# A nanobody against an archaeal nucleotidyltransferase domain, edit by edit

The target was a nucleotidyltransferase domain-containing protein from Thermoprotei, and the sequence used may be only one domain of it. Enzymes of this family transfer nucleotide groups onto other molecules.

Target sequence: MRKVIGKVTLIIYGSYARGDFNLWSDVDVILISEYFTNIDFLKRYDIISKFIPENFEVKIWTLQEAKRNLSKPWWKEALRNRIVIVDDYGLFT

The binder was a nanobody, a single antibody domain that reaches its target through three loops, CDR1 to CDR3, and sometimes through its framework.

Starting nanobody: DVQLQASGGGSVQAGGSLRLSCVASQNLSDDYVLGWYRQVPGSQRERVALIRRGSTWYAGSVEGRFTISRDNAKNSIYLQMNNLKPEDSAVYYCRADGDRGYWGQGTQVTVSS

Predicted starting complex, target first:
Amino acid sequence: MRKVIGKVTLIIYGSYARGDFNLWSDVDVILISEYFTNIDFLKRYDIISKFIPENFEVKIWTLQEAKRNLSKPWWKEALRNRIVIVDDYGLFT
Amino acid sequence: DVQLQASGGGSVQAGGSLRLSCVASQNLSDDYVLGWYRQVPGSQRERVALIRRGSTWYAGSVEGRFTISRDNAKNSIYLQMNNLKPEDSAVYYCRADGDRGYWGQGTQVTVSS
């Protein structure tokens, strides 16, 4: 993934991050990269689809979108029990 | 909470058409990713079609045969399914994905050869 899109921040949240999951649960994921700047929101799925299993629900944000979204109360609460897989942008340090 | 209600499923012969509808209980902003998913019992749920602000995405297996659309005045999204094949048989679900995601109830589509 990094070889294709460069710097990334990758986070798991939701039921999987809380441990409230079963075999059929989707895994909620946020992928953040400047690579997606000026790329249509839905075309971002095409770019990363080979790296992402079908049972992952992925939000794909630019860095600017991430900074805006992470300031929202709903997202602050949703990410309380987050799992940070990689954080190249230092958004969670 | 947003409630989604899907309808329009049914039985049809191969080559036929169906139109699915999904009505949201409230207005959804243009930032929502709205979509249709399908699942055959015992299999993983598949992403079929997505729409956001007029941009669309389709799974390769349905591209050229299915069309997703949105009617903001009716809080609805639609899936026009043409040239249906037996492998399109599944329970179809709509989803609205903003900051939080919401699922609709399934509607059964059965395509007989």

Residues are numbered sequentially along each chain, not by an antibody scheme. Nothing here was tested at the bench: the structures, and every effect on binding, are a model's predictions.

The site on the target mixed greasy and charged surface. One helical stretch offered Phe41, Leu42 and Tyr45, with Lys43 and Asp46 among them. A strand carried Glu57, Val58 and Lys59, a loop held Glu54 and Asn55, and farther along lay Lys72, Trp74 and Trp75.

In the starting model, the nanobody's CDR1 and CDR2 covered the helix: Val33 and Arg52 on Phe41, and Leu50, Arg52 and Trp57 on Leu42. Its framework Arg45 and Arg47 formed salt bridges with the target's Asp26 and Glu57. CDR3 reached the strand and the tryptophans.

## Leu50Tyr/Gly98Tyr

The first mutant changed two loops. In CDR2, Leu50 packed against the target's Leu42 and Tyr45; in CDR3, Gly98 made a hydrogen bond through its backbone to the target's Lys59. Tyrosine replaced both.

This mutant was a poorer predicted binder than the starting design, which stayed the working design. The model could not place either tyrosine reliably. Both are much larger than the residues they replaced, so crowding is a plausible cause, but the pair cannot show which edit did the harm.

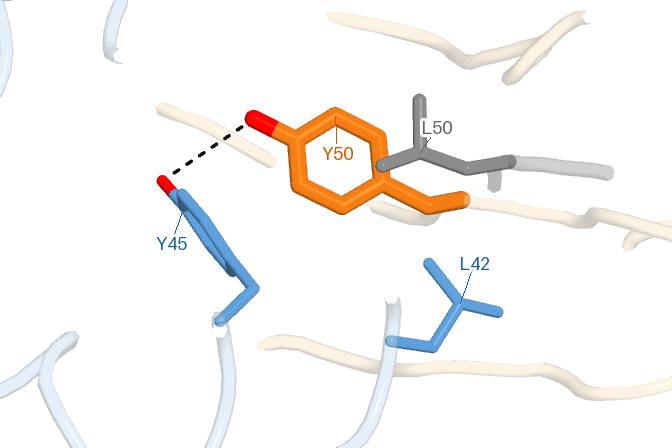
Close-up of Leu50Tyr, with the old side chain in gray, the new one in orange and the target's Leu42 and Tyr45 in blue. Each close-up shows one of several predicted models, with close polar atoms joined by dashes; the description keeps to bonds found in a majority of the models.

## Arg95His

Arg95, at the start of CDR3, formed a salt bridge with the target's Glu57. Histidine is smaller and mostly uncharged at neutral pH.

The edit was expected to hurt binding, and the working design did not change. No dependable position emerged for His95. The likely cost was the full positive charge facing Glu57.

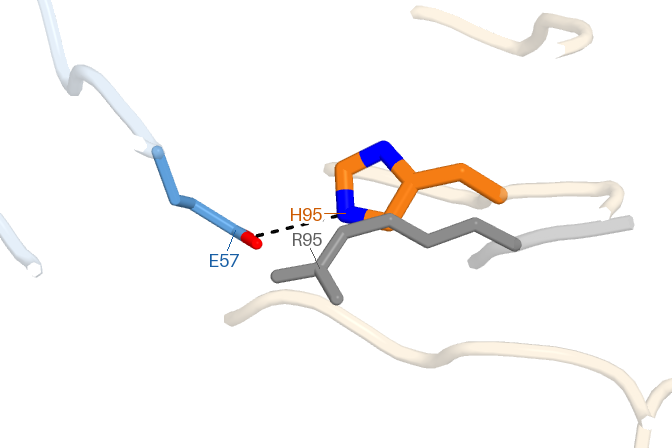
Close-up of Arg95His beside the target's Glu57.

## Trp57Arg/Arg95His

Here the same histidine came with a second edit, in CDR2. Trp57 packed on the target's Leu42 and hydrogen-bonded to its Asp46, while Arg95 still held Glu57.

Together, the two edits were predicted to bind far better, and the double mutant became the working design. Arg57 lay along Leu42 and Lys43 and formed a salt bridge with Asp46; His95 kept a hydrogen bond to Glu57. Nearby, the nanobody's Val33 gained packing on Tyr45, Arg45 on Asn55 and Arg47 on Glu54, though Arg47 lost its hydrogen bond to the backbone of the target's Phe56.

Since Arg95His alone had ranked worse, the gain needed Trp57Arg, probably through the new charge pairing with Asp46. Whether Arg57 would do as well beside the original Arg95 was not tested.

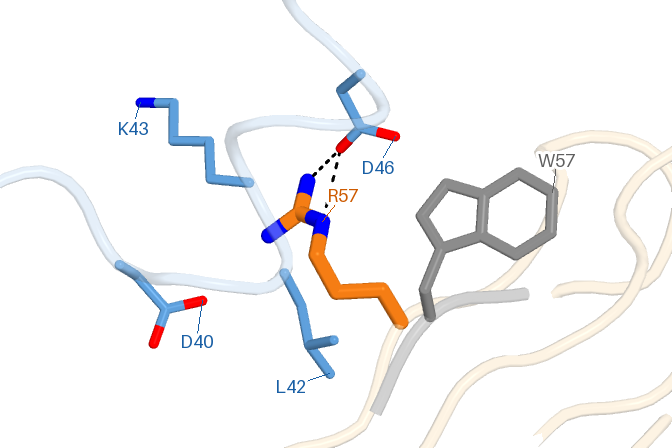
Close-up of Trp57Arg with the target's Asp40, Leu42, Lys43 and Asp46.

## Thr56Asp/Arg100Tyr

Thr56, in CDR2, only brushed the target's Leu42. Arg100, in CDR3, packed on Trp74. The mutant put an acid at the first position and an aromatic ring at the second.

It ranked far worse by prediction, and the working design was kept. Neither edited residue changed its partners: Asp56 still grazed Leu42 and Tyr100 still packed on Trp74. The losses lay next door, where the nanobody's Asp99 gave up its salt bridge with Lys72 and its hydrogen bond to Trp75, and Gln44 its packing on Asn55. Those losses may explain the drop, but not which edit caused them.

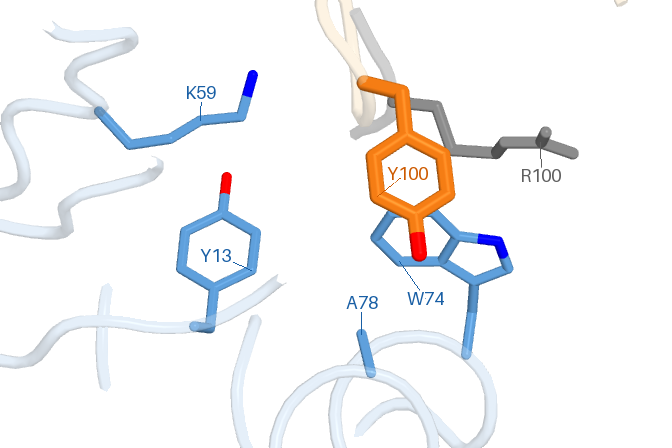
Close-up of Arg100Tyr with the target's Tyr13, Lys59, Trp74 and Ala78.

## Asp97Glu/Gly98Leu

Two neighbors in CDR3 changed together. Asp97 formed a salt bridge with the target's Lys59, despite sitting close to the like-charged Glu57. Gly98 made its backbone hydrogen bond to the same lysine. Glutamate kept the charge on a longer side chain; leucine added bulk where there had been none.

The mutant was predicted to bind far worse and was not carried forward. Neither new residue could be placed with confidence. Added size is the common thread, so a tight fit around Lys59 is a reasonable guess, with the blame unassigned.

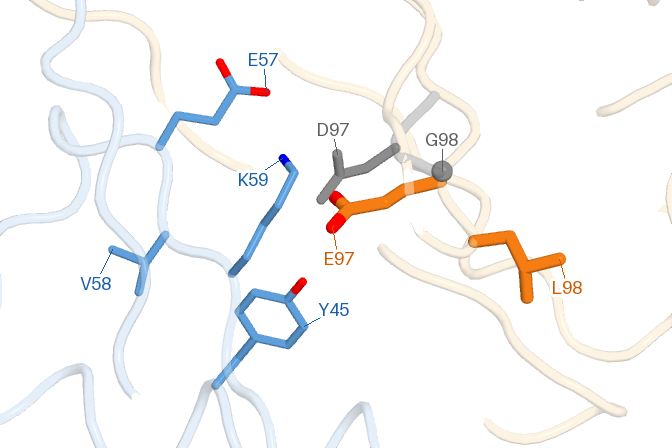
Close-up of Asp97Glu/Gly98Leu with the target's Tyr45, Glu57, Val58 and Lys59.

## Leu50Tyr

This edit returned alone, now in the working design. Leu50 was still packed between the target's Leu42 and Tyr45.

It was expected to hurt badly, and leucine stayed. The model offered no reliable placement for Tyr50. With no partner edit to share the blame, the result suggests that this greasy contact had little room for a larger, partly polar ring.

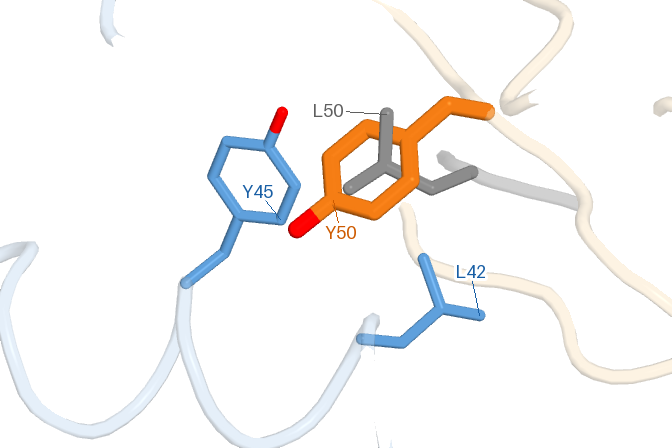
Close-up of Leu50Tyr, now as a single edit, with the target's Leu42 and Tyr45.

## Ser55Gly/Arg57Lys

Both edits fell in CDR2. Ser55 lay near the target's Asp40 and Leu42 with little real contact. Arg57 packed on Leu42 and Lys43 and paired with Asp46. Lysine would keep the positive charge; glycine would remove the serine's side chain.

The double mutant was a far poorer predicted binder, so the working design stood. Neither residue had a trustworthy position in the new model. Keeping a positive charge at position 57 was evidently not enough to save this mutant, but the glycine may have contributed to the loss.

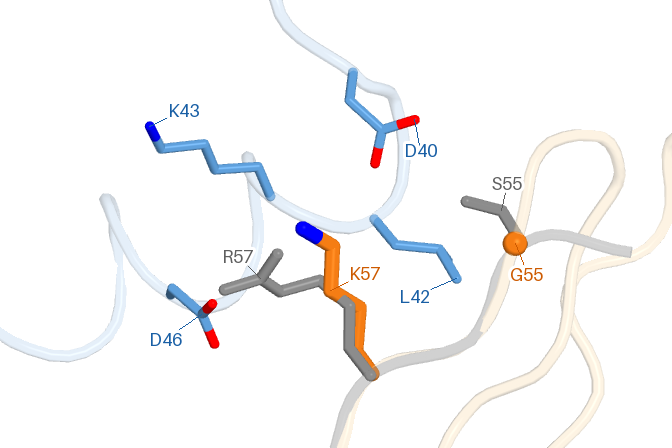
Close-up of Ser55Gly/Arg57Lys, with the mutant laid onto the earlier design's pose, beside the target's Asp40, Leu42, Lys43 and Asp46.

## Ser55Tyr/Asp99Tyr

Ser55 was changed again, this time with a CDR3 residue that did far more. Asp99 formed a salt bridge with the target's Lys72, hydrogen-bonded to Trp75 and packed on it, and made a backbone hydrogen bond to Lys59. Tyrosine went in at both positions.

Binding was predicted to be far worse, and neither edit was kept. Both tyrosines lacked a dependable placement. Tyrosine cannot replace aspartate's negative charge opposite Lys72, which probably mattered, although the bulk added at position 55 could also have done damage.

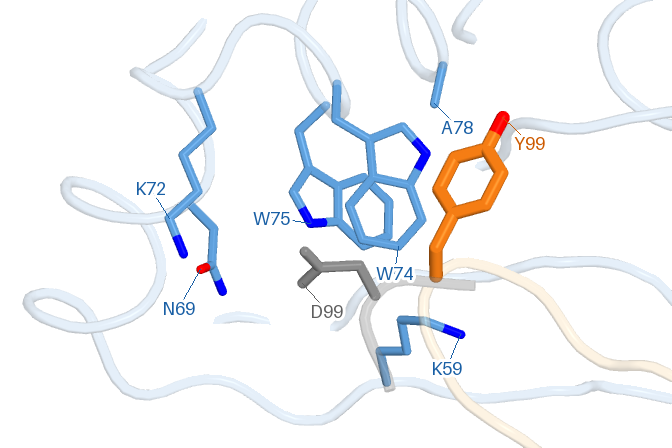
Close-up of Asp99Tyr with the target's Lys59, Asn69, Lys72, Trp74, Trp75 and Ala78.

## Arg57Tyr

Arg57 was replaced on its own, putting at risk its packing on the target's Leu42 and Lys43 and its salt bridge with Asp46.

The mutant ranked far worse in the predictions, and arginine remained. Tyr57 could not be positioned confidently. An aromatic ring might still cover Leu42, but it has no positive charge to offer Asp46, which is the likeliest reason for the fall.

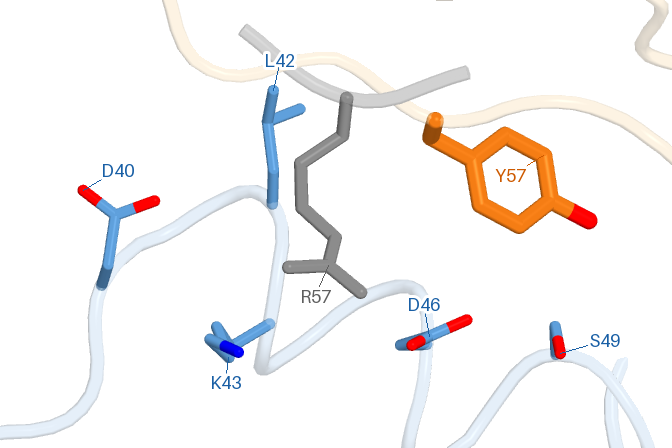
Close-up of Arg57Tyr with the target's Asp40, Leu42, Lys43, Asp46 and Ser49.

## Leu50Pro

Proline is smaller than leucine and still nonpolar, but its ring restricts the backbone. It replaced the Leu50 that packed on the target's Leu42 and Tyr45.

This was predicted to be far worse for binding, and the working design was unchanged. No credible position for Pro50 came out of the model. Being nonpolar was not sufficient here; proline's smaller, rigid side chain probably could not fill leucine's place.

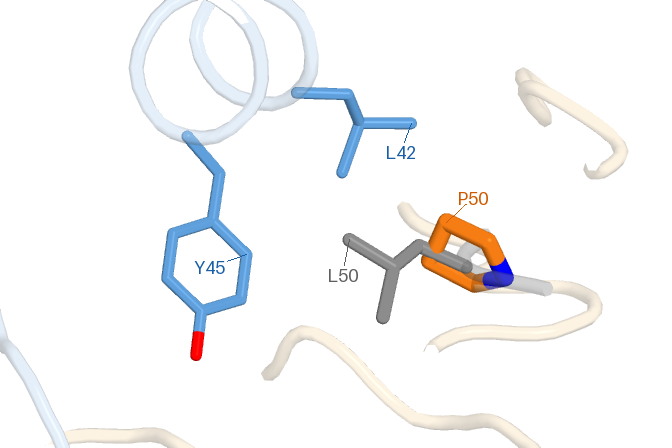
Close-up of Leu50Pro with the target's Leu42 and Tyr45.

## Gly98Ser

Gly98 still made its backbone hydrogen bond to the target's Lys59. Serine added just a small polar side chain.

The edit was predicted to help, and Gly98Ser joined the working design. The contacts do not explain why: the backbone hydrogen bond was no longer seen, and Ser98 merely skimmed Lys59. What can be said is that a small side chain was accepted here.

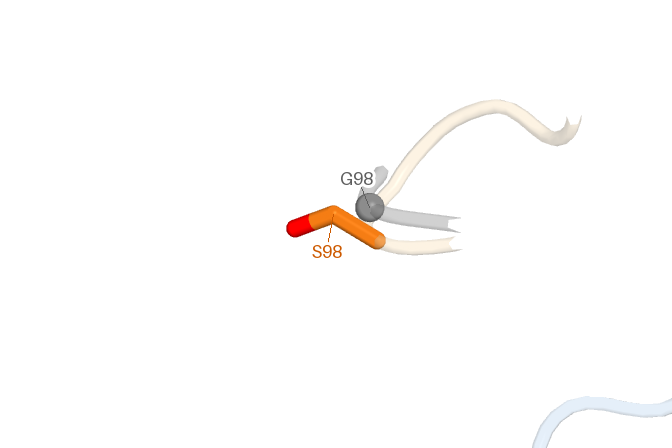
Close-up of Gly98Ser, with no target residue close enough to be drawn.

## Asp99Leu

This mutant tested Asp99 alone. In the working design, it held the target's Lys72 by a salt bridge, hydrogen-bonded to Trp75, packed on Trp74 and Trp75, and made a backbone hydrogen bond to Lys59.

Leucine was expected to hurt severely, and aspartate was retained. Leu99 kept the packing on both tryptophans and the backbone hydrogen bond, but lost the salt bridge and the hydrogen bond to Trp75. Small shifts followed among the framework's contacts with Glu54 and Asn55. The clearest reading is that greasy contact could not make up for the lost charge pairing with Lys72.

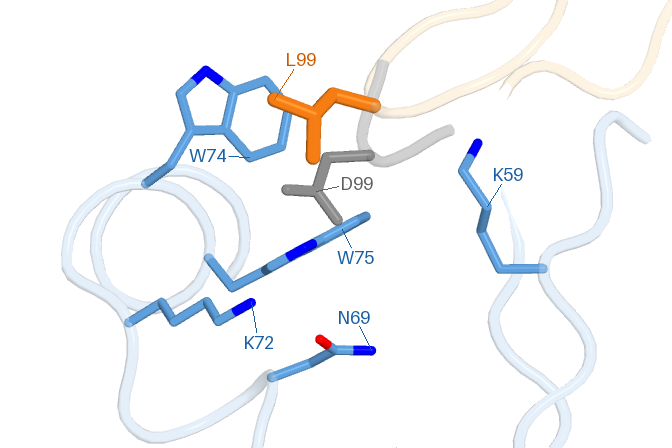
Close-up of Asp99Leu with the target's Lys59, Asn69, Lys72, Trp74 and Trp75.

## Arg57Gly

Glycine took away the whole side chain that had packed on the target's Leu42 and Lys43 and paired with Asp46.

The result was a far poorer predicted binder, and Arg57 stayed in place. Gly57 scarcely met Leu42. Ser98 regained a backbone hydrogen bond to Lys59, but Val33 lost its packing on Leu42 and Tyr45, and Arg47 its packing on Glu54. With no side chain, position 57 could supply neither charge nor cover, which fits the loss.

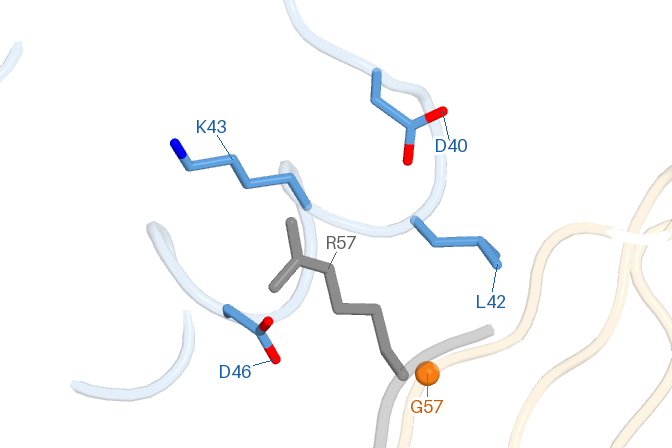
Close-up of Arg57Gly with the target's Asp40, Leu42, Lys43 and Asp46.

## Arg100Ile

Arg100's only notable contact was packing on the target's Trp74. Isoleucine swapped a long charged chain for a compact greasy one.

Predicted binding was about the same, so the working design kept its arginine. Ile100 also packed on Trp74. The charge seemed to matter little here, probably because the contact was mainly one of packing.

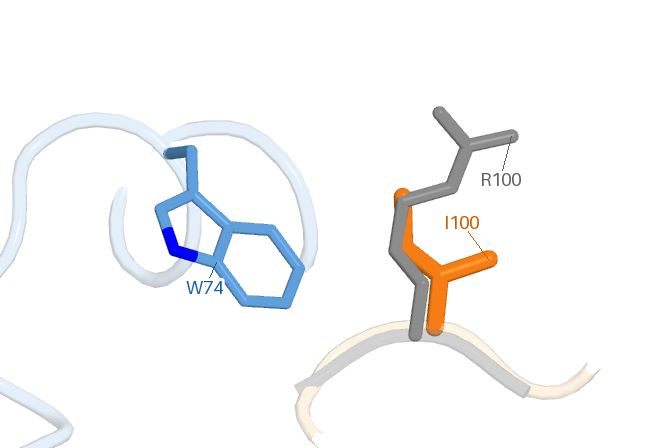
Close-up of Arg100Ile beside the target's Trp74.

## Asp97Phe

Asp97 formed a salt bridge with the target's Lys59 while lying near the like-charged Glu57. Phenylalanine would remove both the attraction and the repulsion.

The mutant was predicted to bind far worse and was set aside. Phe97 had no reliable placement. Relief from Glu57 evidently did not compensate; losing the negative charge that paired with Lys59 is the likely cause.

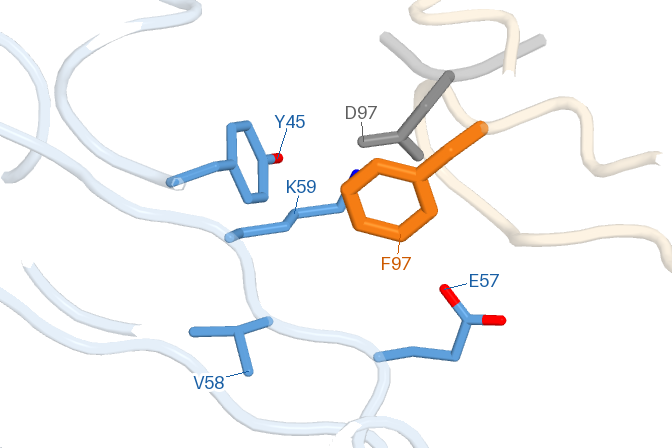
Close-up of Asp97Phe with the target's Tyr45, Glu57, Val58 and Lys59.

## Asp99Pro/Arg100Tyr

Two adjacent CDR3 residues changed: Asp99, with its salt bridge to the target's Lys72 and its contacts with Lys59, Trp74 and Trp75, and Arg100, which packed on Trp74.

The pair ranked far worse as a predicted binder, leaving the working design as it was. Pro99 still packed on both tryptophans and made backbone hydrogen bonds to Tyr13 and Lys59, but the links to Lys72 and the hydrogen bond to Trp75 were gone. Tyr100 moved to Tyr13, Gly14 and Ala78. The missing charge at position 99 probably weighed heavily, though Tyr100's share is unknown.

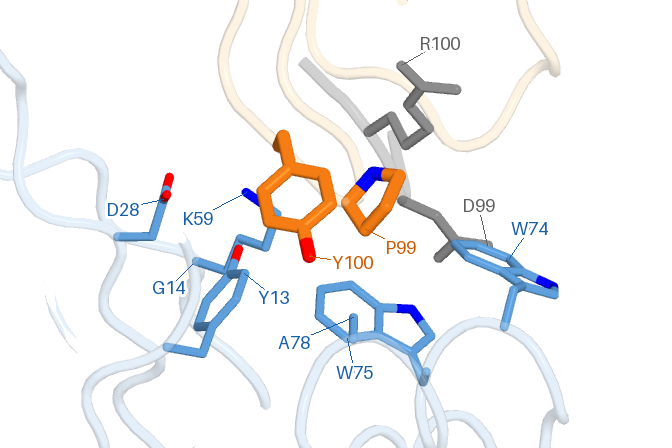
Close-up of Asp99Pro/Arg100Tyr with the target's Tyr13, Gly14, Asp28, Lys59, Trp74, Trp75 and Ala78.

## Asp97Pro

Proline now replaced Asp97, the partner of the target's Lys59.

It was expected to be far worse for binding, and aspartate was kept. The model did not settle on a believable position for Pro97. Like phenylalanine, proline has no charge to pair with Lys59, which again offers the simplest explanation.

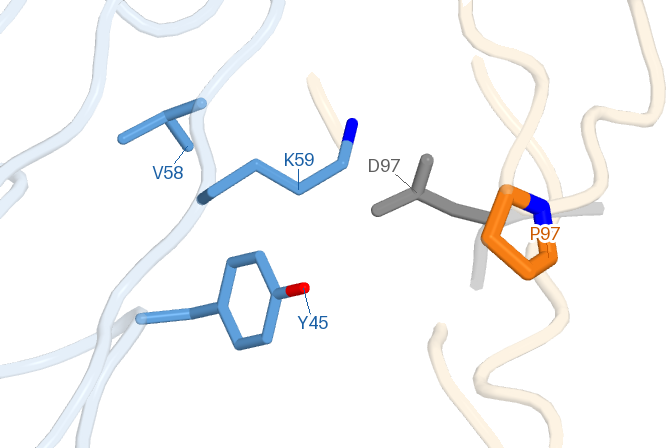
Close-up of Asp97Pro, with the mutant laid onto the earlier design's pose, beside the target's Tyr45, Val58 and Lys59.

## Arg57His

Histidine is shorter than arginine but can still hydrogen-bond. It replaced Arg57, which packed on the target's Leu42 and Lys43 and paired with Asp46.

The mutant was predicted to bind far worse, and arginine held its place. His57 packed on Tyr45 and Asp46 and hydrogen-bonded to Asp46, but its contacts with Leu42 and Lys43 disappeared. Val33 also lost Tyr45, Arg45 its hydrogen bond to the backbone of Asn55, and Arg47 its salt bridge with Glu54. A hydrogen bond to Asp46 was apparently no substitute for arginine's reach and full charge.

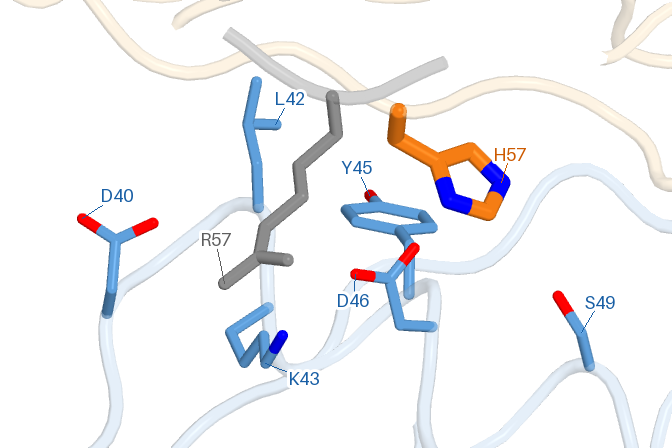
Close-up of Arg57His with the target's Asp40, Leu42, Lys43, Tyr45, Asp46 and Ser49.

## Arg52Asn

Arg52, in CDR2, packed its long side chain on the target's Phe41 and Leu42. Asparagine is polar too, but much shorter and uncharged.

The edit was predicted to hurt binding greatly, and Arg52 was retained. Asn52 could not be placed with confidence. The shorter side chain probably could not cover the same greasy surface.

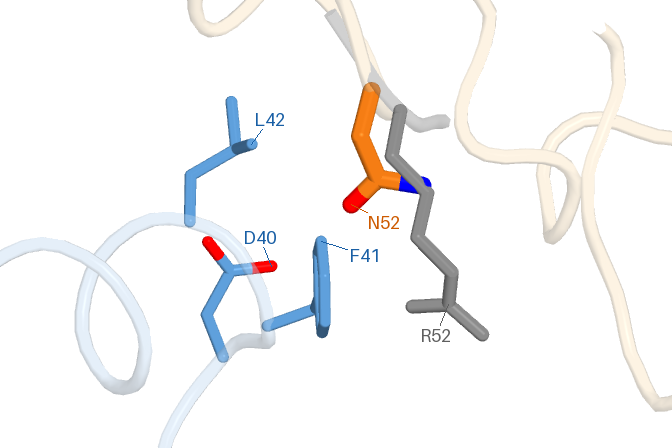
Close-up of Arg52Asn with the target's Asp40, Phe41 and Leu42.

## The design that came out

The best predicted binder carried Trp57Arg, Arg95His and Gly98Ser, and ranked far better than the starting nanobody.

Final nanobody: DVQLQASGGGSVQAGGSLRLSCVASQNLSDDYVLGWYRQVPGSQRERVALIRRGSTRYAGSVEGRFTISRDNAKNSIYLQMNNLKPEDSAVYYCHADSDRGYWGQGTQVTVSS

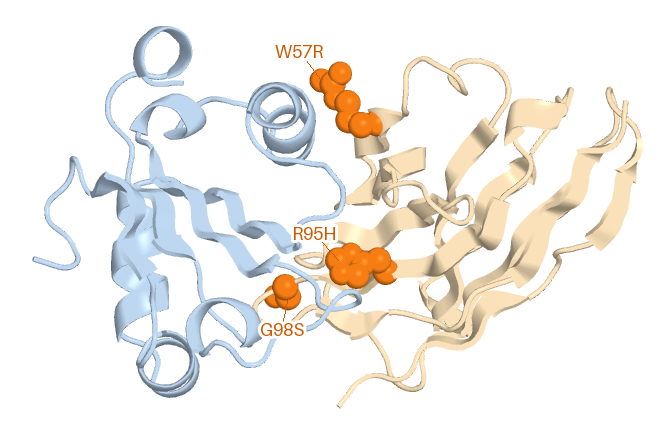
The whole final complex, with the target in pale blue, the nanobody in pale orange and the side chains that differ from the start as orange spheres.

## What this target wants from a binder

The predictions favor a binder that covers the target's helix with fitted packing and answers its charges one by one.

On the helix, they favor leucine at nanobody position 50, against Leu42 and Tyr45; tyrosine and proline both failed there as single edits. Arginine at 52 suits Phe41 and Leu42 better than the shorter asparagine. Position 57 wants arginine, which combines packing on Leu42 and Lys43 with a salt bridge to Asp46. Tyrosine, glycine and histidine each fell far short, and lysine did too, though only alongside Ser55Gly.

In CDR3, aspartate is favored at 97 for Lys59 and at 99 for Lys72. Uncharged replacements ranked far worse at both, and greasy packing on Trp74 and Trp75 did not rescue position 99. Position 98 accepts serine; the larger tyrosine and leucine appeared only in losing pairs, so bulk there is suspect, not condemned. Position 100 needs something that packs on Trp74, and arginine and isoleucine served about equally.

Some questions stay open. Histidine at 95 ranked worse alone but belonged to the best design, so its value depends on its surroundings. Positions 55 and 56 were changed only in pairs. Val33, Arg45, Arg47 and Trp103 touch the target in the final model but were never varied, so keeping them is prudent, not proven.

Above all, the predictions advise against trading a paired charge for a greasy or aromatic side chain, and against adding bulk where the fit is already close.